# Design review: an antibody Fv against a hemolysin-type calcium-binding region

## The starting design and how it sits

The starting design is an antibody Fv set against helices, strands and loops of a bacterial hemolysin-type calcium-binding region. All structures and binding outcomes here are computed predictions, with no experiment behind them.

Target: MQHVLTNVDAEYFGSANGTEFQLDNVSYFTNQHAGLHGGAGIDTLKLTGAGQTLDVSKLLNVGGHDKITSIEVIDITGVGNNTLKLSMRDVLELGHENVFRNDGHTQLMVNGNAGDRVELSGMSGLAIGKGQWTNQGLISLNGQAYMVYENAALHVELLVQSSISTQLV

Starting design: VH: QVQLVESGGGVVQPGRSLRLSCAASGFTLSILNMHWVRQAPGKGLEWVAVILKRDGKTYSVDSVKGRFTISRDNSKNTLFLQMNSLRAEDTAVYYCAKELGGTGSETMGLVWGQGTTVTVSS VL: QSVLTQPPSVSAAPGQKVTISCSGSSSDNYYDYESWYQQLPGTAPKLLIYDDNKRASGIPDRFSGSKSGTSTTLGITGLQTGDEADYYCGTEDIANWRWVFGGGTKLTVL

Backbone model:
């Protein structure tokens, strides 16, 4: 099921069978009552517009609300070069266990094209060296190559399509 | 106004059951991790259980595993703790607690209800 | 084993300053930011400080928090007899999705 979003101050809810939310402008999230809620199944937030920057840390716990829930795939393959900003806490709060790999980890997937970027931050407030991502190398999922970023102790991993330039910050 | 109001406490014999309720207002309960925390008479705070916002998975302290179940009813905006096979050491004030909201995923703290008292005695 | 350590008690006269420490150490602990709670006699815990050093809404600025390494400190200045309470630090043990609390510190205002 696909939802093509308009820049309206409204919430959108997915069906029980995987939903794709297509968003041409991240300014949608600046609306007071904006919210995208995938529900059951594997749900995707897709950026279709040009040159977008999505900062997930600005979408979670906003006034006691999450502006995105139950999204397992973030797709930045849209027009132009897009940037996704994620923290380890964002992946833990948004992701789901064993969605893509049966390894006991909370998982989130990012799809993108050459020129797209991911800025990936660790967990702050932990003891020195405990909140960091480690790059575990490439795997193949459904014929596509993904770089695996992991924190084994927190049982969390981010699967980033290999075309994306990832910066650990 | 954020409010958490616990109810369902009482005096029961060992081996019996109680169901605690926490009515939430001023926020949507299902979008936050929700906790039960207890305090035995004259003792400190002990975390009991959590239900996660992301997937509804639950975790509990080992001493209550298999006996206590945390759950929620989103249509009533209410959190529950089903307590089975109660023991004298379960005697405590039971608090409902929500994680603090704010900007970003790293805002960390708990906001507490008033508590409900459970006494397990023969 | 994961433990947040607080002194069991502290005391000071009205108008003075007191500090309460909270320290945690363990090679396998993944504690997040720490928070502080006041429990007046016969009442529920009340959030004072979150994210190590931010005051909760309505908390006067004579309450403060700070962090150095794995240790945090609650500071209370201008002590009042109404500050006589138990004080707890707490944190999320994010690896296990649970909260952990210190043993509590009884503040006596003499």
């Amino acid at each position: 099921m696909q939802h093509v979003l308009t820049n309206v101050d409204a919430e959108y809810f997915g069906s029980a069978n995987g939903t794709e939310f297509q968003l041409d402008n991240v300014s949608y999230f600046t609306n007071q009552h904006a919210g995208l809620h995938g529900g059951a199944g594997i749900d995707t937030l897709k950026l279709t517009g040009a040159g977008q920057t999505l900062d997930v840390s600005k979408l979670l716990n906003v006034g006691g609300h999450d502006k995105i829930t139950s999204i397992e795939v973030i797709d930045i393959t849209g027009v132009g070069n897009n940037t996704l900003k994620l923290s380890m806490r964002d992946v833990l709060e948004l992701g789901h266990e064993n969605v893509f790999r049966n390894d006991g980890h909370t998982q989130l997937m990012v799809n993108g094209n050459a020129g797209d970027r991911v800025e990936l931050s660790g967990m702050s407030g932990l003891a020195i060296g405990k909140g960091q991502w480690t790059n575990q190398g490439l795997i193949s999922l459904n014929g596509q190559a993904y770089m695996v970023y992991e924190n084994a102790a927190l049982h969390v991993e981010l699967l980033v399509q290999s075309s994306i330039s990832t910066q650990l910050v | 106004q954020v409010q958490l109001v616990e109810s369902g406490g009482g005096v029961v014999q060992p081996g019996r059951s109680l169901r605690l309720s926490c009515a939430a207002s001023g926020f949507t309960l299902s979008i936050l991790n929700m906790h039960w925390v207890r305090q035995a008479p004259g003792k400190g705070l002990e975390w009991v259980a959590v239900i996660l916002k992301r997937d509804g998975k639950t975790y509990s302290v080992d001493s209550v595993k298999g006996r206590f179940t945390i759950s929620r009813d989103n249509s009533k905006n209410t959190l529950f703790l089903q307590m089975n096979s109660l023991r004298a050491e379960d005697t405590a004030v039971y608090y409902c607690a929500k994680e603090l909201g704010g900007t970003g995923s790293e805002t960390m703290g708990l906001v507490w209800g008033q508590g409900t008292t459970v006494t397990v005695s023969s | 084993q994961s433990v947040l350590t607080q002194p069991p008690s502290v005391s000071a006269a009205p108008g003075q300053k007191v500090t309460i420490s909270c320290s945690g150490s363990s090679s396998d602990n993944y504690y997040d930011y720490e928070s502080w709670y006041q429990q007046l006699p016969g009442t529920a815990p009340k959030l004072l400080i979150y994210d190590d050093n931010k005051r909760a809404s309505g908390i006067p600025d004579r309450f403060s928090g700070s962090k150095s390494g794995t240790s945090t400190t609650l500071g209370i200045t201008g002590l009042q007899t109404g500050d006589e309470a138990d004080y707890y630090c707490g944190t999320e043990d994010i690896a296990n999705w649970r909260w952990v609390f210190g043993g509590g510190t009884k503040l006596t205002v003499l």

Binder residues carry H: for the heavy chain or L: for the light chain, and target residues have no prefix. Numbering is sequential along each chain.

CDR-H3 lays its backbone along L60 and N61. CDR-H2 brings H:K53, H:R54 and H:K57 to the acidic surface around D66, E93 and E97. The target's R89 forms salt bridges with H:E99, L:D32 and L:E92, while CDR-L3 covers the nonpolar L92, M123 and L154.

Each candidate is compared with its parent, the best design so far.

## The heavy chain against L60, N61 and the helix around E93

H:G104A adds a methyl group to a CDR-H3 glycine whose backbone hydrogen-bonds to L60 and N61. With this mutation in the binder, predicted affinity falls, and the parent stays. No reliable pose emerges, but the loop may need glycine's small size or backbone freedom.

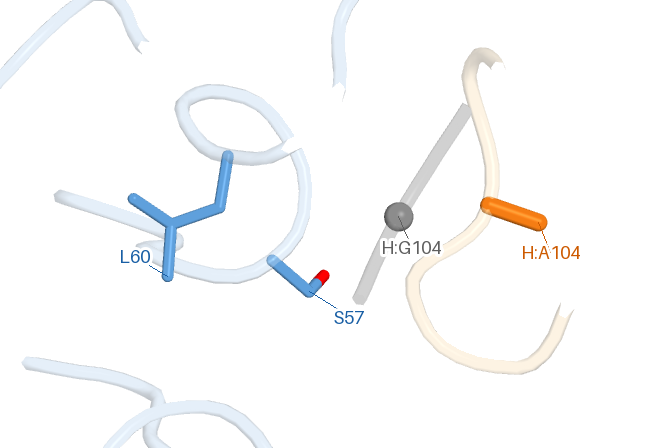
H:G104A beside S57 and L60, with the old residue gray, the new one orange and the target blue. These views use one predicted model apiece and draw its polar contacts as dashes; the description keeps to bonds found in a majority of the models.

H:R54D reverses the charge of a CDR-H2 arginine that lies against E93 and hydrogen-bonds to L92, H96 and T106. It appears to impair modelled binding and is dropped. Its placement is uncertain, though a short carboxylate would probably be repelled by E93 and could not donate a hydrogen bond to the L92 backbone.

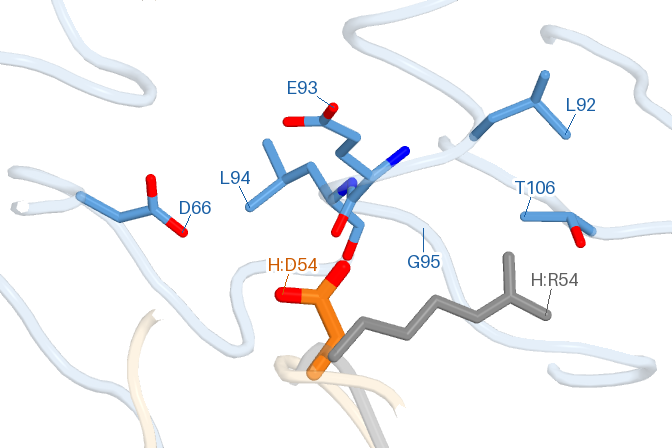
H:R54D laid onto the parent's pose, near D66, L92, E93, G95 and T106.

H:S105T branches a CDR-H3 serine that rests on L60 and hydrogen-bonds to R89 and D90. Following this mutation, the target is expected to be bound worse than by the parent, so serine stays. The new contacts are unresolved; the extra methyl may crowd a closely fitted loop.

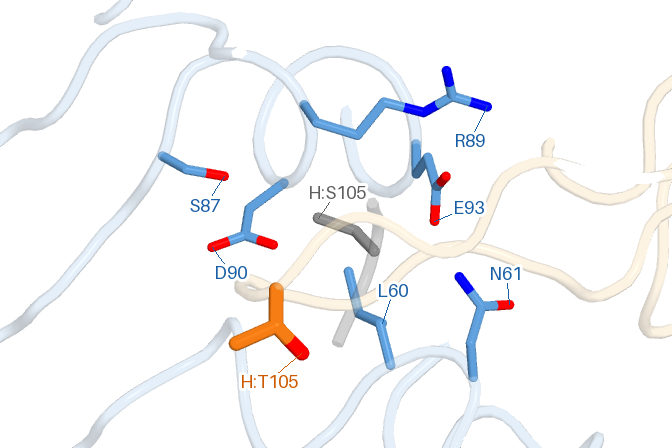
H:S105T laid onto the parent's pose, among L60, N61, S87, R89 and D90.

## CDR-L3 and the nonpolar patch

L:A95L enlarges an alanine that only grazes A153 and L154. The computed verdict is detrimental, and alanine is retained. Without a trustworthy pose, one can only infer that this edge has too little room for leucine.

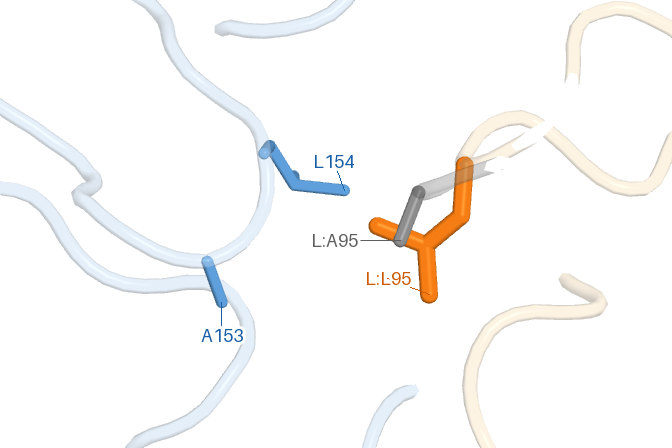
L:A95L next to A153 and L154.

L:I94L moves the branch point of a side chain nestled against R89, L92, M123 and L154. When leucine goes in, predicted affinity rises, and this candidate becomes the parent. Leucine keeps the contacts with R89, L92 and M123. Elsewhere, H:E106 gains a hydrogen bond to S87 but nears the like-charged D90, while the H:G104 bond to L60 and the L:D32 bridge to R89 are lost. A better shape fit is plausible, although these mixed changes do not clearly explain the gain.

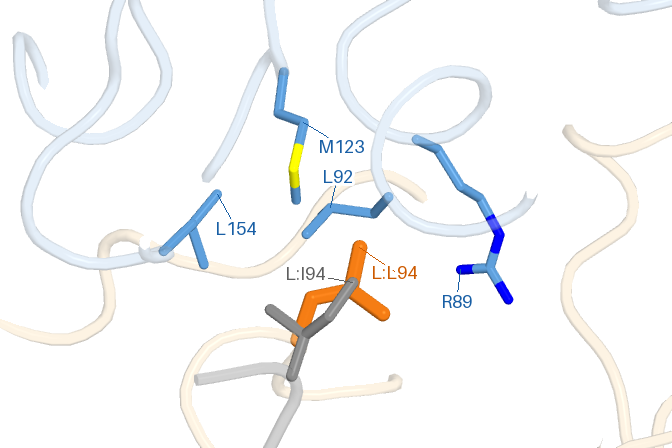
L:I94L with R89, L92, M123 and L154.

## The heavy-chain loops near N61, G64 and G95

H:G104Y puts an aromatic ring on the CDR-H3 glycine, which now only brushes S57, L60, N61 and V62. It appears to impair predicted binding severely and is set aside. No dependable pose results. Since alanine also does worse, the position likely tolerates little beyond glycine.

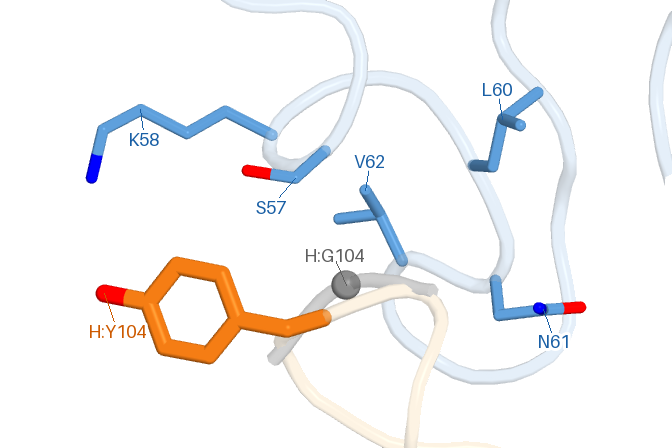
H:G104Y near S57, K58, L60, N61 and V62.

H:R54K keeps the positive charge of the arginine, which in this parent contacts E93 and hydrogen-bonds to T106 and the L92 backbone. After the swap, the target is expected to be bound better, and lysine is carried forward. It bonds to the backbones of L92 and G95 and still lies against E93, while L:Y33 gains a hydrogen bond to S124. Taken with the aspartate result, this suggests a site suited to a positive donor, with lysine better placed to reach the carbonyls.

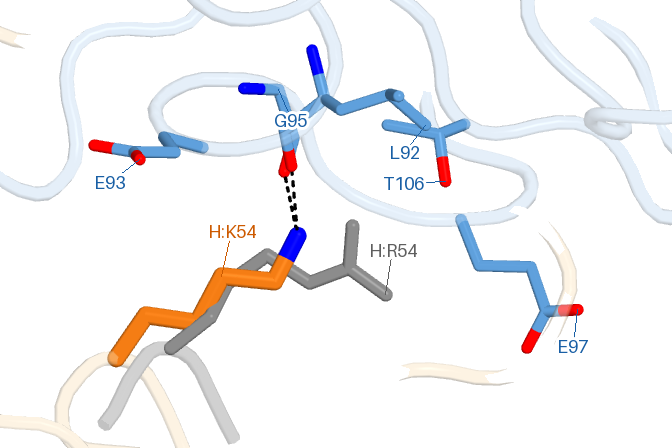
H:R54K with L92, E93, G95, E97 and T106.

H:L32Y replaces a CDR-H1 leucine that sits against G64. The predicted verdict is strongly detrimental, and the parent stands. The pose is too uncertain to show why; this parent may be unable to seat the larger ring.

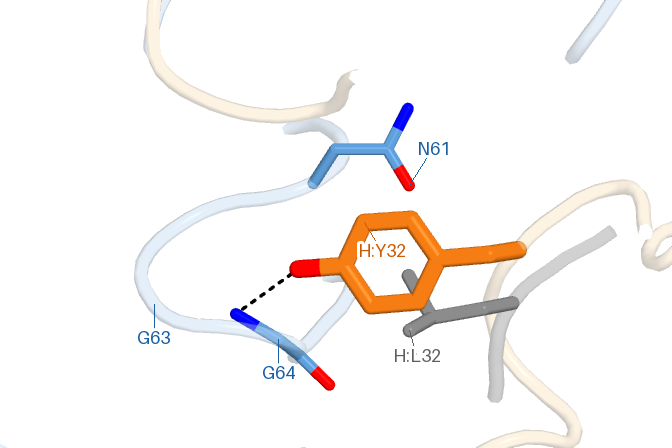
H:L32Y beside N61, G63 and G64.

## The K130 edge and the R89 to E93 helix

L:S27Y enlarges a CDR-L1 serine that now makes only glancing contact with K130. With tyrosine in place, predicted affinity roughly holds, and the mutation is not kept. The ring leans on K130 and L:Y30 reaches M123, but L:D32 loses a hydrogen bond to the S124 backbone. These changes may offset each other.

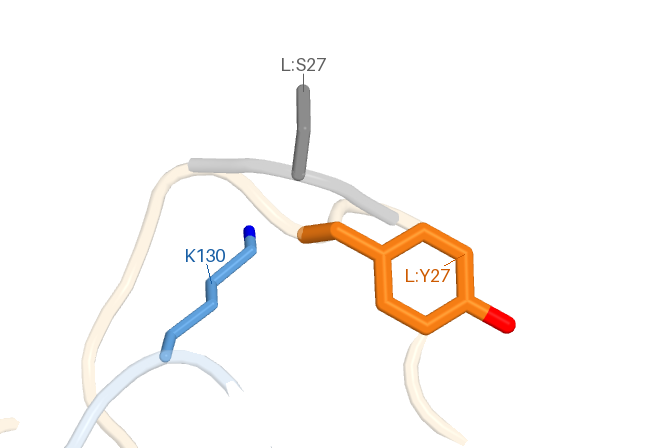
L:S27Y next to K130.

H:M108Y replaces a CDR-H3 methionine lying against R89. It appears to have little effect on modelled binding, so the parent is unchanged. Tyrosine keeps that contact and hydrogen-bonds to E93, while the light chain gains and loses contacts between M123 and G131. The added bonds perhaps only make up for what is given away.

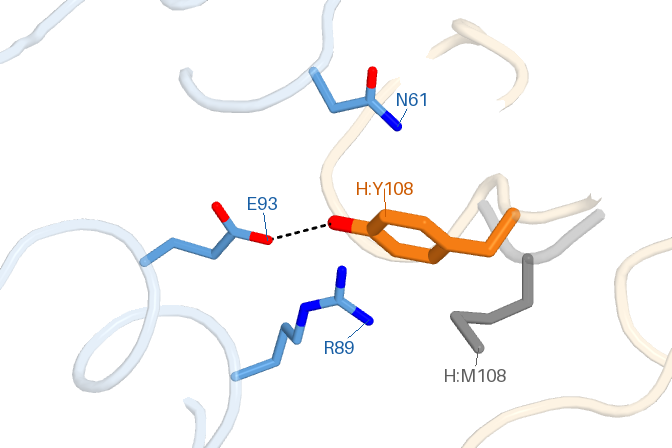
H:M108Y with N61, R89 and E93.

L:W97R puts a positive charge in place of a CDR-L3 tryptophan resting on L92. Following this mutation, the target is predicted to be bound better, and the candidate becomes the parent. Arginine still contacts L92 and adds a salt bridge to E93, which probably outweighs its closeness to the positive R89. The backbones of H:G104 and H:T107 also gain bonds to N61, and L:D28 pairs with K130.

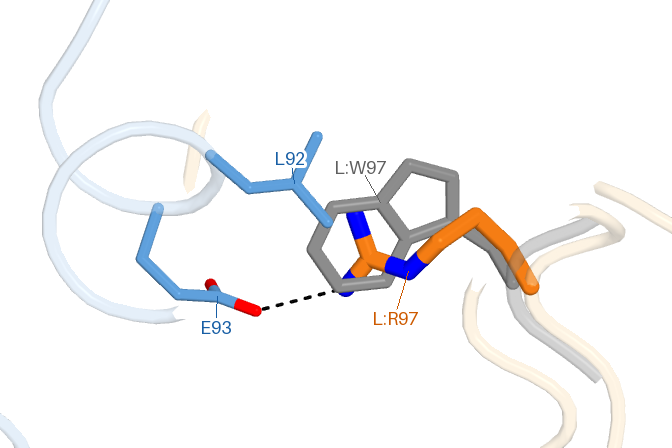
L:W97R beside L92 and E93.

## CDR-L1 between K130 and R89

L:S26E adds an acid at a position with no steady target contact. The computed verdict is inconsequential, and serine stays. The glutamate bonds to K130 through its backbone, while the L:D28 bridge to that lysine disappears, so one contact seems to be traded for another.

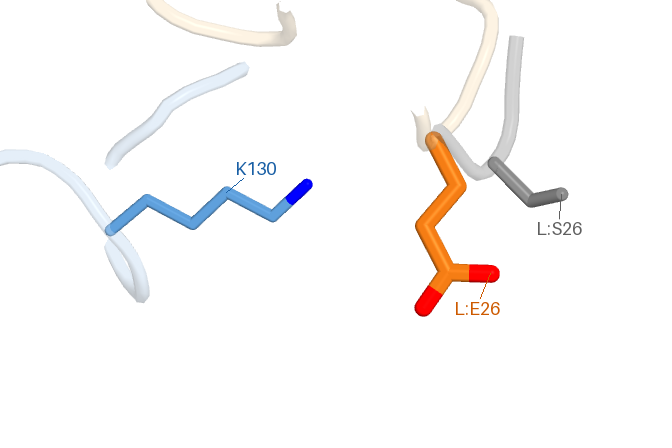
L:S26E near K130.

L:D32Y removes an aspartate that, in this parent, again forms a salt bridge with R89. When tyrosine goes in, predicted affinity falls, and the mutation is dropped. The ring only skims G125 and L126, and neighboring CDR-L1 residues lose contacts with A127, K130 and L154. The likely cost is the missing charge pair together with a disturbed loop.

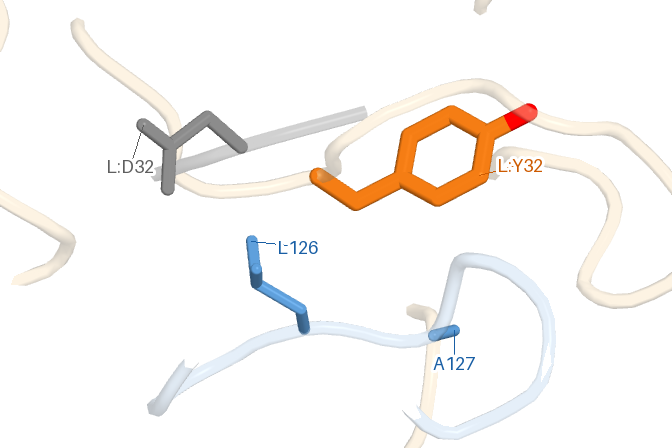
L:D32Y near L126 and A127, with the parent laid onto the candidate's pose.

## The heavy chain along N61 to G64

H:L100Q places a polar side chain on a CDR-H3 residue whose backbone hydrogen-bonds to N61. It appears to impair modelled binding, so leucine remains. Glutamine makes no lasting target contact, and H:G104 and H:T107 lose their bonds to N61 as well. Leucine may support the loop shape that presents this backbone.

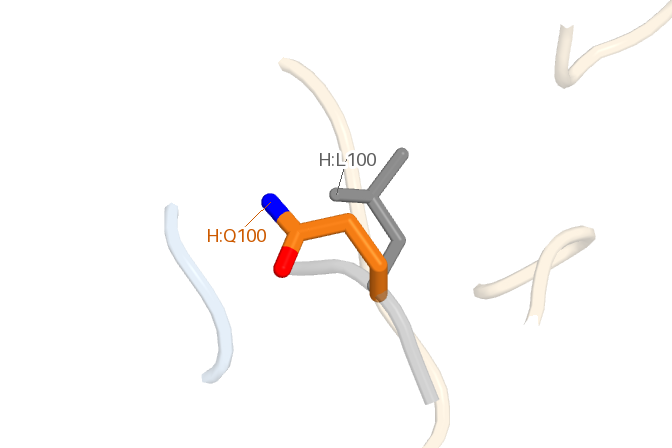
H:L100Q, with no target residue close enough to be drawn.

H:L32Y is tried again on the leucine against G64, now in a parent carrying L:W97R. Following the mutation, the target is expected to be bound better than by the parent, and tyrosine is kept. It stays against G64 and hydrogen-bonds to the G63 backbone. H:K53 gains a bond to the G64 backbone and L:L94 reaches L154, although the H:T107 bond to N61 and the L:D28 bridge to K130 are lost. Only L:W97R separates this parent from the one in which tyrosine fares far worse, so that mutation may seat the Fv in a way that accommodates the ring.

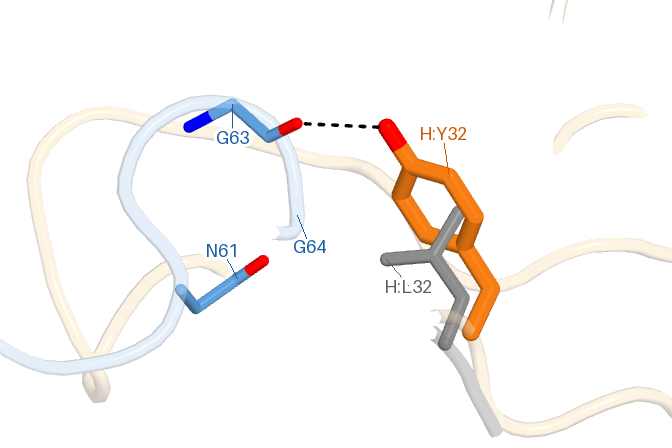
H:L32Y with N61, G63 and G64.

## The whole interface

The best design carries H:L32Y/H:R54K/L:I94L/L:W97R. It is predicted to bind far better than the starting design, and its interface is modelled with confidence.

Final design: VH: QVQLVESGGGVVQPGRSLRLSCAASGFTLSIYNMHWVRQAPGKGLEWVAVILKKDGKTYSVDSVKGRFTISRDNSKNTLFLQMNSLRAEDTAVYYCAKELGGTGSETMGLVWGQGTTVTVSS VL: QSVLTQPPSVSAAPGQKVTISCSGSSSDNYYDYESWYQQLPGTAPKLLIYDDNKRASGIPDRFSGSKSGTSTTLGITGLQTGDEADYYCGTEDLANRRWVFGGGTKLTVL

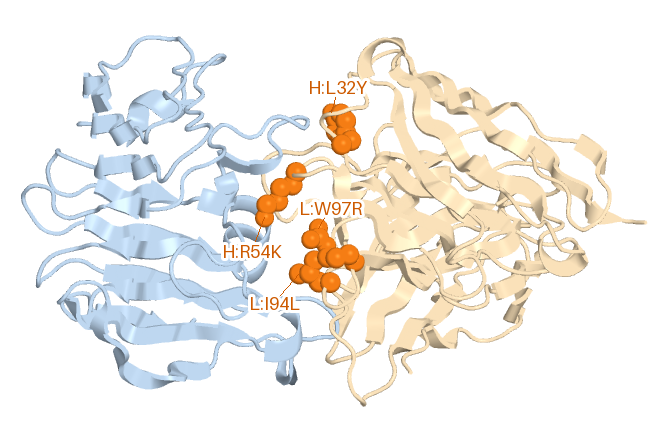
The final complex, with the target pale blue, the binder pale orange and the side chains that differ from the start as orange spheres.

Along L60 to G64, the predictions favor a close backbone fit from CDR-H3, with glycine at H:104, serine at H:105 and leucine at H:100. Tyrosine at H:32 extends the bonding to G63, but helps only in the parent carrying L:R97.

Around E93 they favor long, positive side chains: lysine at H:54 and arginine at L:97, alongside H:K53 and H:K57, which pair with D66 and E97. The target's R89 is met by acids at L:32 and L:92, and the patch of L92, M123 and L154 suits leucine at L:94.

The predictions argue against added bulk at H:104, H:105 or L:95, an acid at H:54, glutamine at H:100 and tyrosine at L:32. Extra contacts from L:26, L:27 or H:108 bring no clear predicted gain.